# Antibody Fv variants against a gene transfer agent protein

Target, gene transfer agent protein: MANPYAGEVALTVDGQTYAMKLTLGVLAELEHELEAGSLVAVVERFEAGQYRTRDVLLLLKAGLRGGGWTGQIGDLAQADIEGGPIHAARAAATLLARAFALPETASGP

Starting design: VH: QVQLVQSGAEVKKPGASVKVSCKASGYTFDMLLINWMRQAPGQGLEWMGWISPFFGSATYADKFQGRVTFTLDTSISTAYMELSRLRSDDTAVYYCARMPMIPSENDPEKWGQGTLVTVSS VL: DVVMTQSPLSLPVTLGQPASISCRSSQSLLFEGGNSYLHWYLQKPGQSPQLLIYLASKRAWGVPDRFSGSGSGTDFTLKISRVEAEDVGVYYCMQSFHDRFTFGQGTKLEIK

A model of the two together, with the target as the first chain:
Amino acid sequence: MANPYAGEVALTVDGQTYAMKLTLGVLAELEHELEAGSLVAVVERFEAGQYRTRDVLLLLKAGLRGGGWTGQIGDLAQADIEGGPIHAARAAATLLARAFALPETASGP
Amino acid sequence: QVQLVQSGAEVKKPGASVKVSCKASGYTFDMLLINWMRQAPGQGLEWMGWISPFFGSATYADKFQGRVTFTLDTSISTAYMELSRLRSDDTAVYYCARMPMIPSENDPEKWGQGTLVTVSS
Amino acid sequence: DVVMTQSPLSLPVTLGQPASISCRSSQSLLFEGGNSYLHWYLQKPGQSPQLLIYLASKRAWGVPDRFSGSGSGTDFTLKISRVEAEDVGVYYCMQSFHDRFTFGQGTKLEIK
């Protein structure tokens, strides 16, 4: 069960549910896979509705790894994500919001 | 500024097909949902489906599955809706709408002006 | 599919008086304890629908503050604190939580 106050977001991938989280280790990995300064740019793109397919996939990979998932980005591109592409994009945006303590409405654990 | 401009009104006979275009300006199609709705005369709004440039996939309402196809030409920022095997009860105004997957005040939703499709024998 | 039920379907209102429209979803629209993916639209006579409220309670750009939305999960309300002549039209709720979006039946607001 994902805890939003711990920055977690649930995602079901190939029938298995993970509590995604951007831990320090996965943030370092994500920054390495992005251009310098790119995480700030990703946040700005999400706020402007200009985010890209790669942004979403990299965020989901990082969050899933923070939740104990062991696959690679190619496995994720082929995976069955419960809720489809809309749910996936929203999960990535929520993961960013919770990692950076951005405003959102929460109903509590 | 974001604008959606749809193709002009069409008159069709039963059994024909219609293809409505929706041209967007002021942004790229990379991350948006392009939704299609219709509204029969005097009736409410009916969702037909969406296509996502993001995943390159489409979802159709059950009622239209097998008769409607959404396509994109991202090089000209244009979405298309093709409805086949037209019936008189397909007479409606057809709308496209750009809807962000993640709504925000900085990324406003926009609707096209509507395209009247009349199906008569 | 998710069924969206509006009440009332016809809403005659005296100018300057408040108005309230209810929308109920057959399934929760609440994403991960955060936002509810419920939106309100106004279709003025002869026009395309325009977004009024997104994510249950957030006003779209340019929408007057006499419009407010509330609710979470399955039960939602749109309120107009003081109805003006320009508010005439049909109001729709719409859910975008599930991959198959659905509209409510519409509520026709008229000045009586």

All structures and effects on binding were computed with a model, and none was measured.

## The CDR3 loops and VH CDR1

The first variant had isoleucine in place of VH Met101 and threonine in place of VL Asp99, numbering sequentially along each chain. The methionine lay against target Ala89 and hydrogen-bonded through its backbone to target Arg90, while the aspartate only grazed target Gly83. Predicted binding was much weaker than for the starting design. The model could not place the variant reliably, and neither substitution could be singled out as the cause.

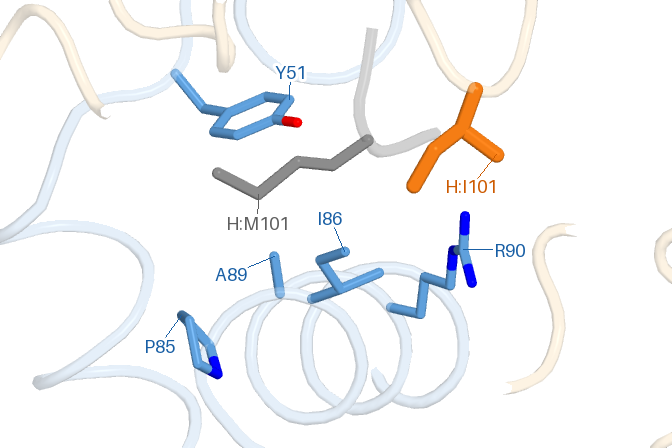
Isoleucine in place of VH Met101, overlaid on the earlier pose near target Ala89 and Arg90, with the old side chain gray, the new one orange and target residues blue. These views use one predicted model apiece and draw its polar contacts as dashes; only those that persist from model to model count as bonds in the text.

Next came isoleucine in place of VH Met31, which rested on target Tyr51 and Arg52. Predicted affinity was lower, and the new contacts were uncertain. Isoleucine branches close to the backbone and may have fitted this target loop less easily than flexible methionine.

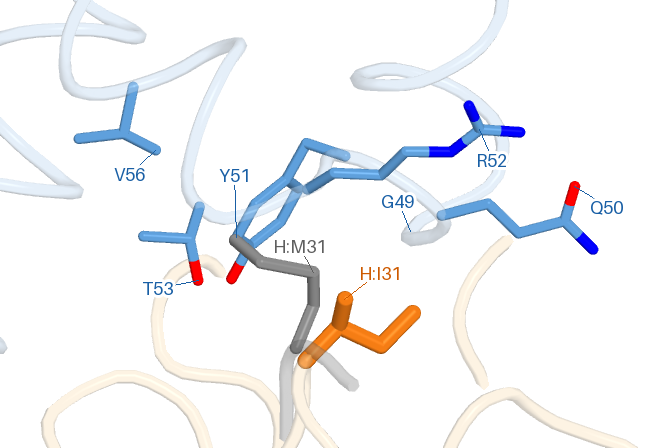
Isoleucine in place of VH Met31, beside target Tyr51 and Arg52.

## Around target Arg90 and the Tyr51 loop

Aspartate in place of VL Asn35 was combined with arginine in place of VL Tyr37. The asparagine had marginal contact with target Thr105, and the tyrosine lay against target Arg90. The pair was expected to reduce affinity greatly, and no dependable pose emerged. A positive charge beside target Arg90 could have been repulsive, although its effect was not isolated.

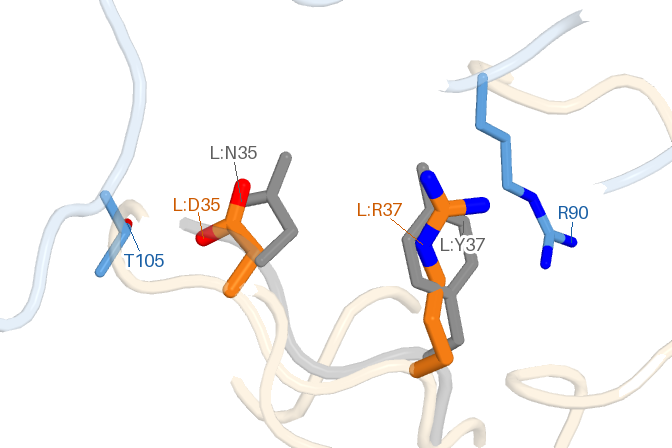
Arginine in place of VL Tyr37 and aspartate in place of VL Asn35, overlaid on the earlier pose with target Arg90 and Thr105.

Alanine in place of VL Tyr37 changed only that neighbor of target Arg90. Predicted binding was sharply reduced, leaving the binder's position uncertain. Both variants at this position lacked the aromatic ring, which suggested that its broad surface supported the target's arginine.

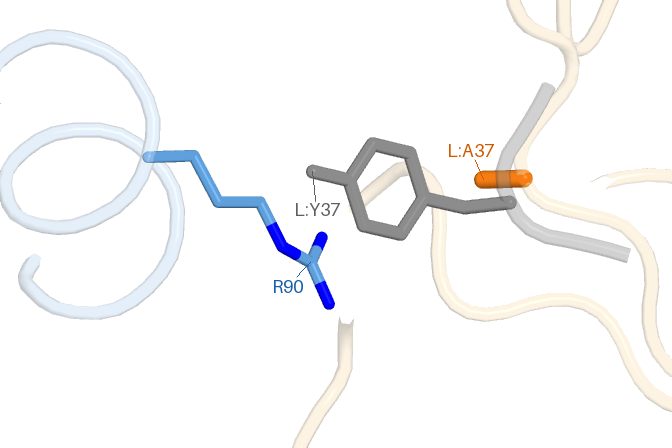
Alanine in place of VL Tyr37, overlaid on the earlier pose beside target Arg90.

Another variant carried alanine in place of VH Asp30, which in the starting design only brushed target Tyr51, Arg52 and Thr53. The substitution was predicted to be very harmful. No reliable complex was obtained, and such light contacts did not explain so large a loss.

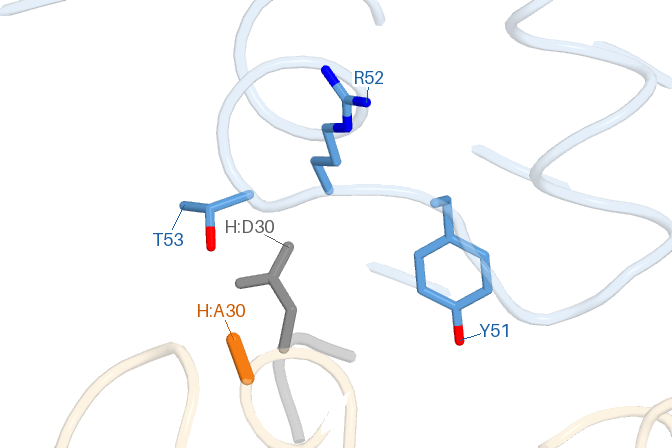
Alanine in place of VH Asp30, overlaid on the earlier pose with target Tyr51, Arg52 and Thr53.

Phenylalanine was then put in place of VL Ser96, which hydrogen-bonded to target Arg90 through both side chain and backbone. Predicted affinity was far lower. The new contacts could not be established, but a bulky ring lacking the hydroxyl plausibly crowded the arginine and cost it a hydrogen bond.

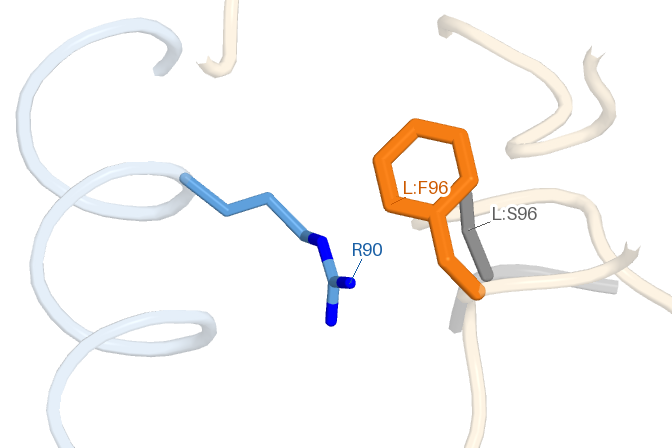
Phenylalanine in place of VL Ser96, next to target Arg90.

Histidine in place of VH Asp30 came with serine in place of VH Met31. The aspartate had skimmed target residues Tyr51 to Thr53, and the methionine had leaned on target Tyr51 and Arg52. Predicted binding was much weaker, so the starting design remained the current lead. With no trustworthy pose, the loss could not be traced to either substitution.

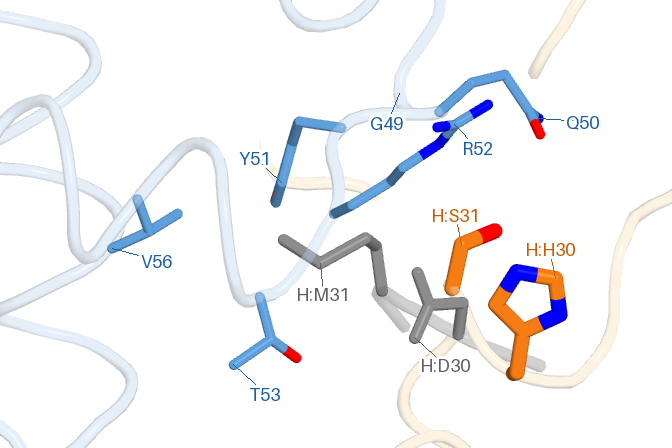
Histidine in place of VH Asp30 and serine in place of VH Met31, overlaid on the earlier pose near target Tyr51, Arg52 and Thr53.

## The CDR1 loops and VH CDR2

Asparagine in place of VH Met31 was paired with aspartate in place of VL Gly33. The methionine had contacted target Tyr51 and Arg52, and the glycine had just reached target Arg98. Predicted binding was improved, and this variant became the current lead, carrying both substitutions forward.

VH Asn31 hydrogen-bonded to the backbone of target Gly49 and Tyr51 while still resting against that tyrosine. VL Asp33 met target Thr94, and neighboring VL Glu32 gained a salt bridge to target Arg98. An amide can pair with exposed loop backbone as methionine's side chain cannot, but either substitution, or both, could have supplied the gain.

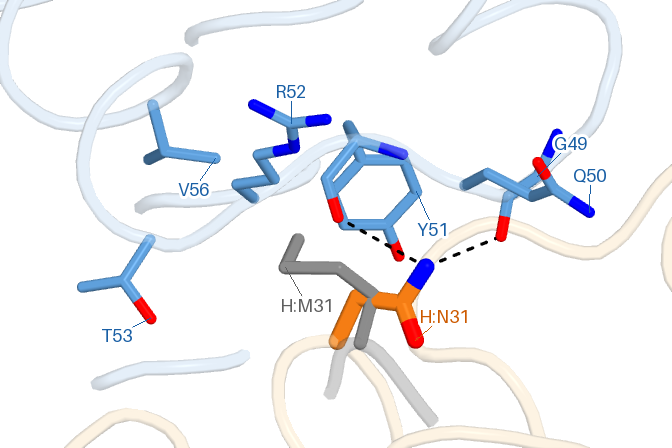
Asparagine in place of VH Met31, beside target Gly49, Gln50, Tyr51 and Arg52.

The following variant had glycine in place of VH Asp30. In the current lead, this aspartate lay against target Arg52 and Thr53 and hydrogen-bonded to the threonine's backbone and side chain. Predicted binding was essentially unchanged, and the substitution was not kept. VH Gly30 made no consistent target contact, and VH Asn31 lost its bond to target Gly49. The aspartate's bonds thus seemed dispensable here. The contacts did not explain the contrast with alanine, which had been tried in a different background.

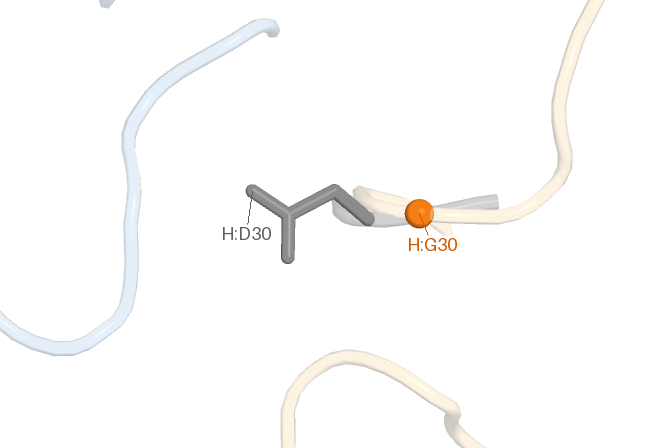
Glycine in place of VH Asp30, with the earlier binder overlaid on the new pose and no target residue near enough to draw.

Tyrosine in place of VH Asp30 and isoleucine in place of VH Asn31 together replaced the side chains bonded to target Thr53 and to the backbone of target Gly49 and Tyr51. This combination was expected to reduce affinity and was not retained. VH Tyr30 found no stable partner, while VH Ile31 touched target Gln50. Isoleucine's inability to form side-chain hydrogen bonds may have contributed, though the tyrosine's share was unknown.

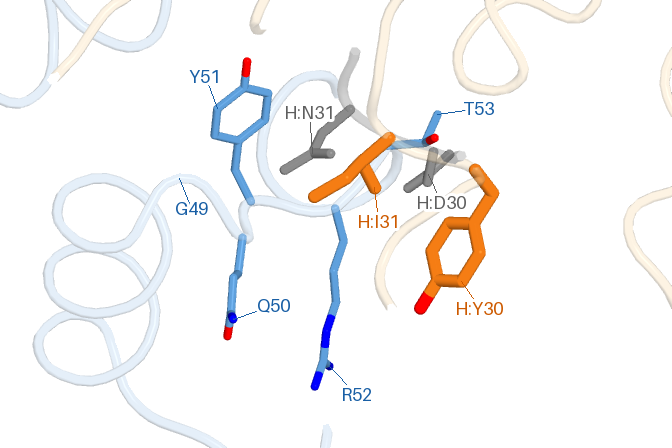
Tyrosine in place of VH Asp30 and isoleucine in place of VH Asn31, along target residues Gly49 to Thr53.

Histidine in place of VH Asn31 was tried with serine in place of VH Phe54. The asparagine had bonded to the target loop's backbone, and the phenylalanine had covered target Thr53 and Val56. Together they were predicted to be harmless but no real help, so the current lead stood.

VH His31 hydrogen-bonded to the backbone of target Gly49, lay along target residues Gly49 to Tyr51, and bonded to that tyrosine through its own backbone. VH Ser54 scarcely reached target Thr53, but VH Phe55 gained contact with it, as did VH Met101 with target Ile86. Histidine apparently filled a role like asparagine's, and the added contacts may have offset the missing phenyl ring.

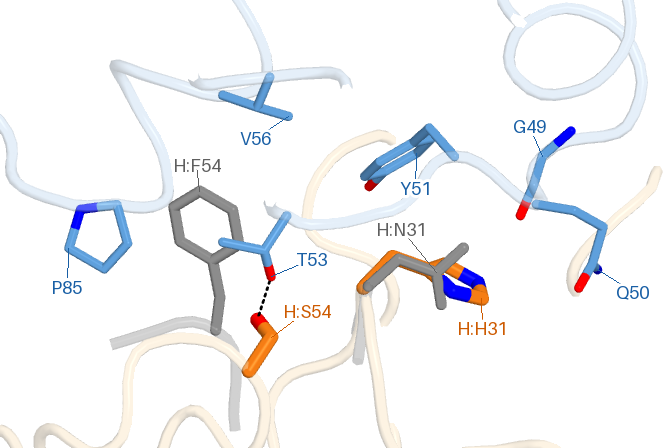
Histidine in place of VH Asn31 and serine in place of VH Phe54, with target Gly49, Tyr51, Thr53 and Val56.

## The CDR3 loops at target Gly49 and Gly83

Histidine in place of VH Asp107 accompanied serine in place of VL Asp99. The VH aspartate sat against target Gly49, and the VL aspartate lightly touched target Gly83 and Ile86. Predicted affinity was far lower than for the current lead, and the model gave no convincing placement. Both substitutions removed a negative charge, but neither aspartate had a salt bridge to the target, so the contacts left the loss unexplained.

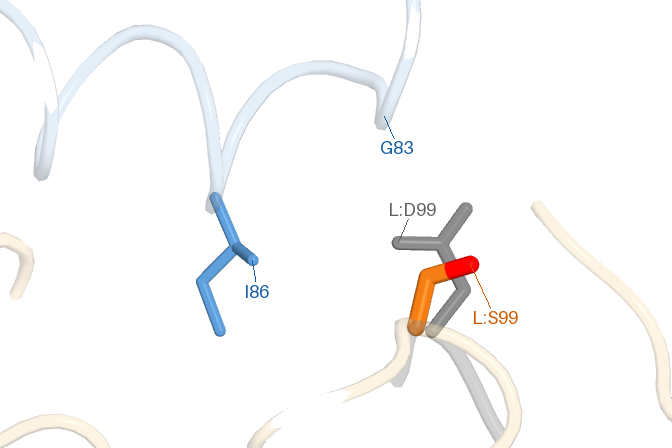
Serine in place of VL Asp99, near target Gly83 and Ile86.

## VL CDR1 along the target's strand and helix

Glutamine was put in place of VL Glu32. The glutamate hydrogen-bonded to the backbone of target Ala10 and held target Arg98 through both a salt bridge and a bond from its own backbone. The substitution was expected to enhance affinity, and the variant became the current lead.

VL Gln32 gave up the salt bridge, kept the hydrogen bonds and settled against target Ala10. Elsewhere, VL Phe97 gained contact with target His87, including a hydrogen bond from the binder's backbone. A neutral amide, able to donate as well as accept hydrogen bonds, may have suited the target strand better than a charged group.

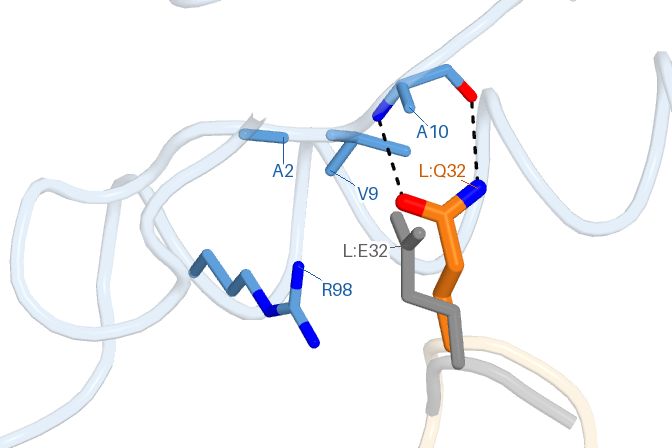
Glutamine in place of VL Glu32, with target Val9, Ala10 and Arg98.

Lysine in place of VL Phe31 replaced a ring that lay across target His87, Arg90 and Ala91. Predicted binding was greatly reduced, and the lysine was not kept. Its contacts were uncertain, but it probably sacrificed a broad nonpolar surface on the helix while bringing positive charge near target Arg90.

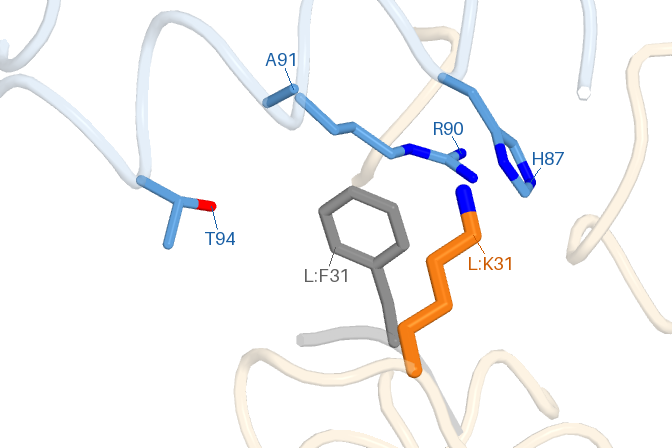
Lysine in place of VL Phe31, overlaid on the earlier pose with target His87, Arg90, Ala91 and Thr94.

## The interface as a whole

The best design had asparagine in place of VH Met31, glutamine in place of VL Glu32 and aspartate in place of VL Gly33. Its predicted binding was much stronger than the starting design's, and its interface was modelled with moderate confidence.

Final design: VH: QVQLVQSGAEVKKPGASVKVSCKASGYTFDNLLINWMRQAPGQGLEWMGWISPFFGSATYADKFQGRVTFTLDTSISTAYMELSRLRSDDTAVYYCARMPMIPSENDPEKWGQGTLVTVSS VL: DVVMTQSPLSLPVTLGQPASISCRSSQSLLFQDGNSYLHWYLQKPGQSPQLLIYLASKRAWGVPDRFSGSGSGTDFTLKISRVEAEDVGVYYCMQSFHDRFTFGQGTKLEIK

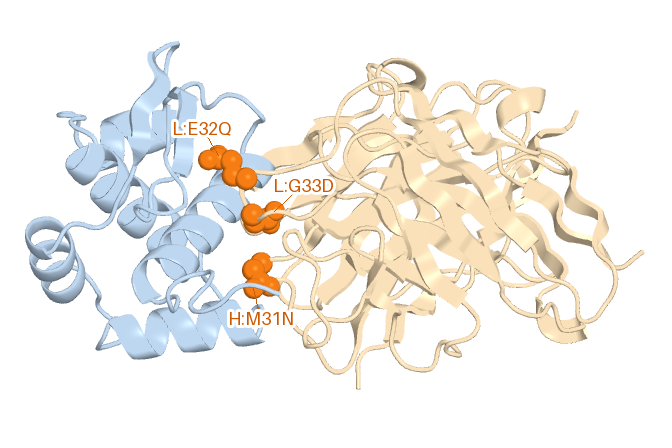
The whole final complex, with the target pale blue, the binder pale orange and side chains that differ from the start as orange spheres.

The predictions favored surrounding target Arg90 with aromatic rings at VL positions 31 and 37 and a small hydrogen-bonding serine at VL position 96. VH Met101 added a backbone bond to the same arginine. Nearby, VH Leu33, VH Trp50 and VL Phe101 covered target Ile86, though they were never varied.

At the target's exposed backbone, the predictions favored hydrogen-bonding side chains: glutamine at VL position 32 and, on evidence from paired substitutions only, asparagine or histidine at VH position 31 alongside VL Asp33. Glycine was tolerated at VH position 30, as was serine at VH position 54 together with VH His31.

The predictions argued against positive charge or lost rings beside target Arg90, bulk at VL position 96, isoleucine at VH position 31 and, in the starting background, alanine at VH position 30. They also favored retaining VH Met101, VH Asp107 and VL Asp99, whose individual contributions remained unresolved.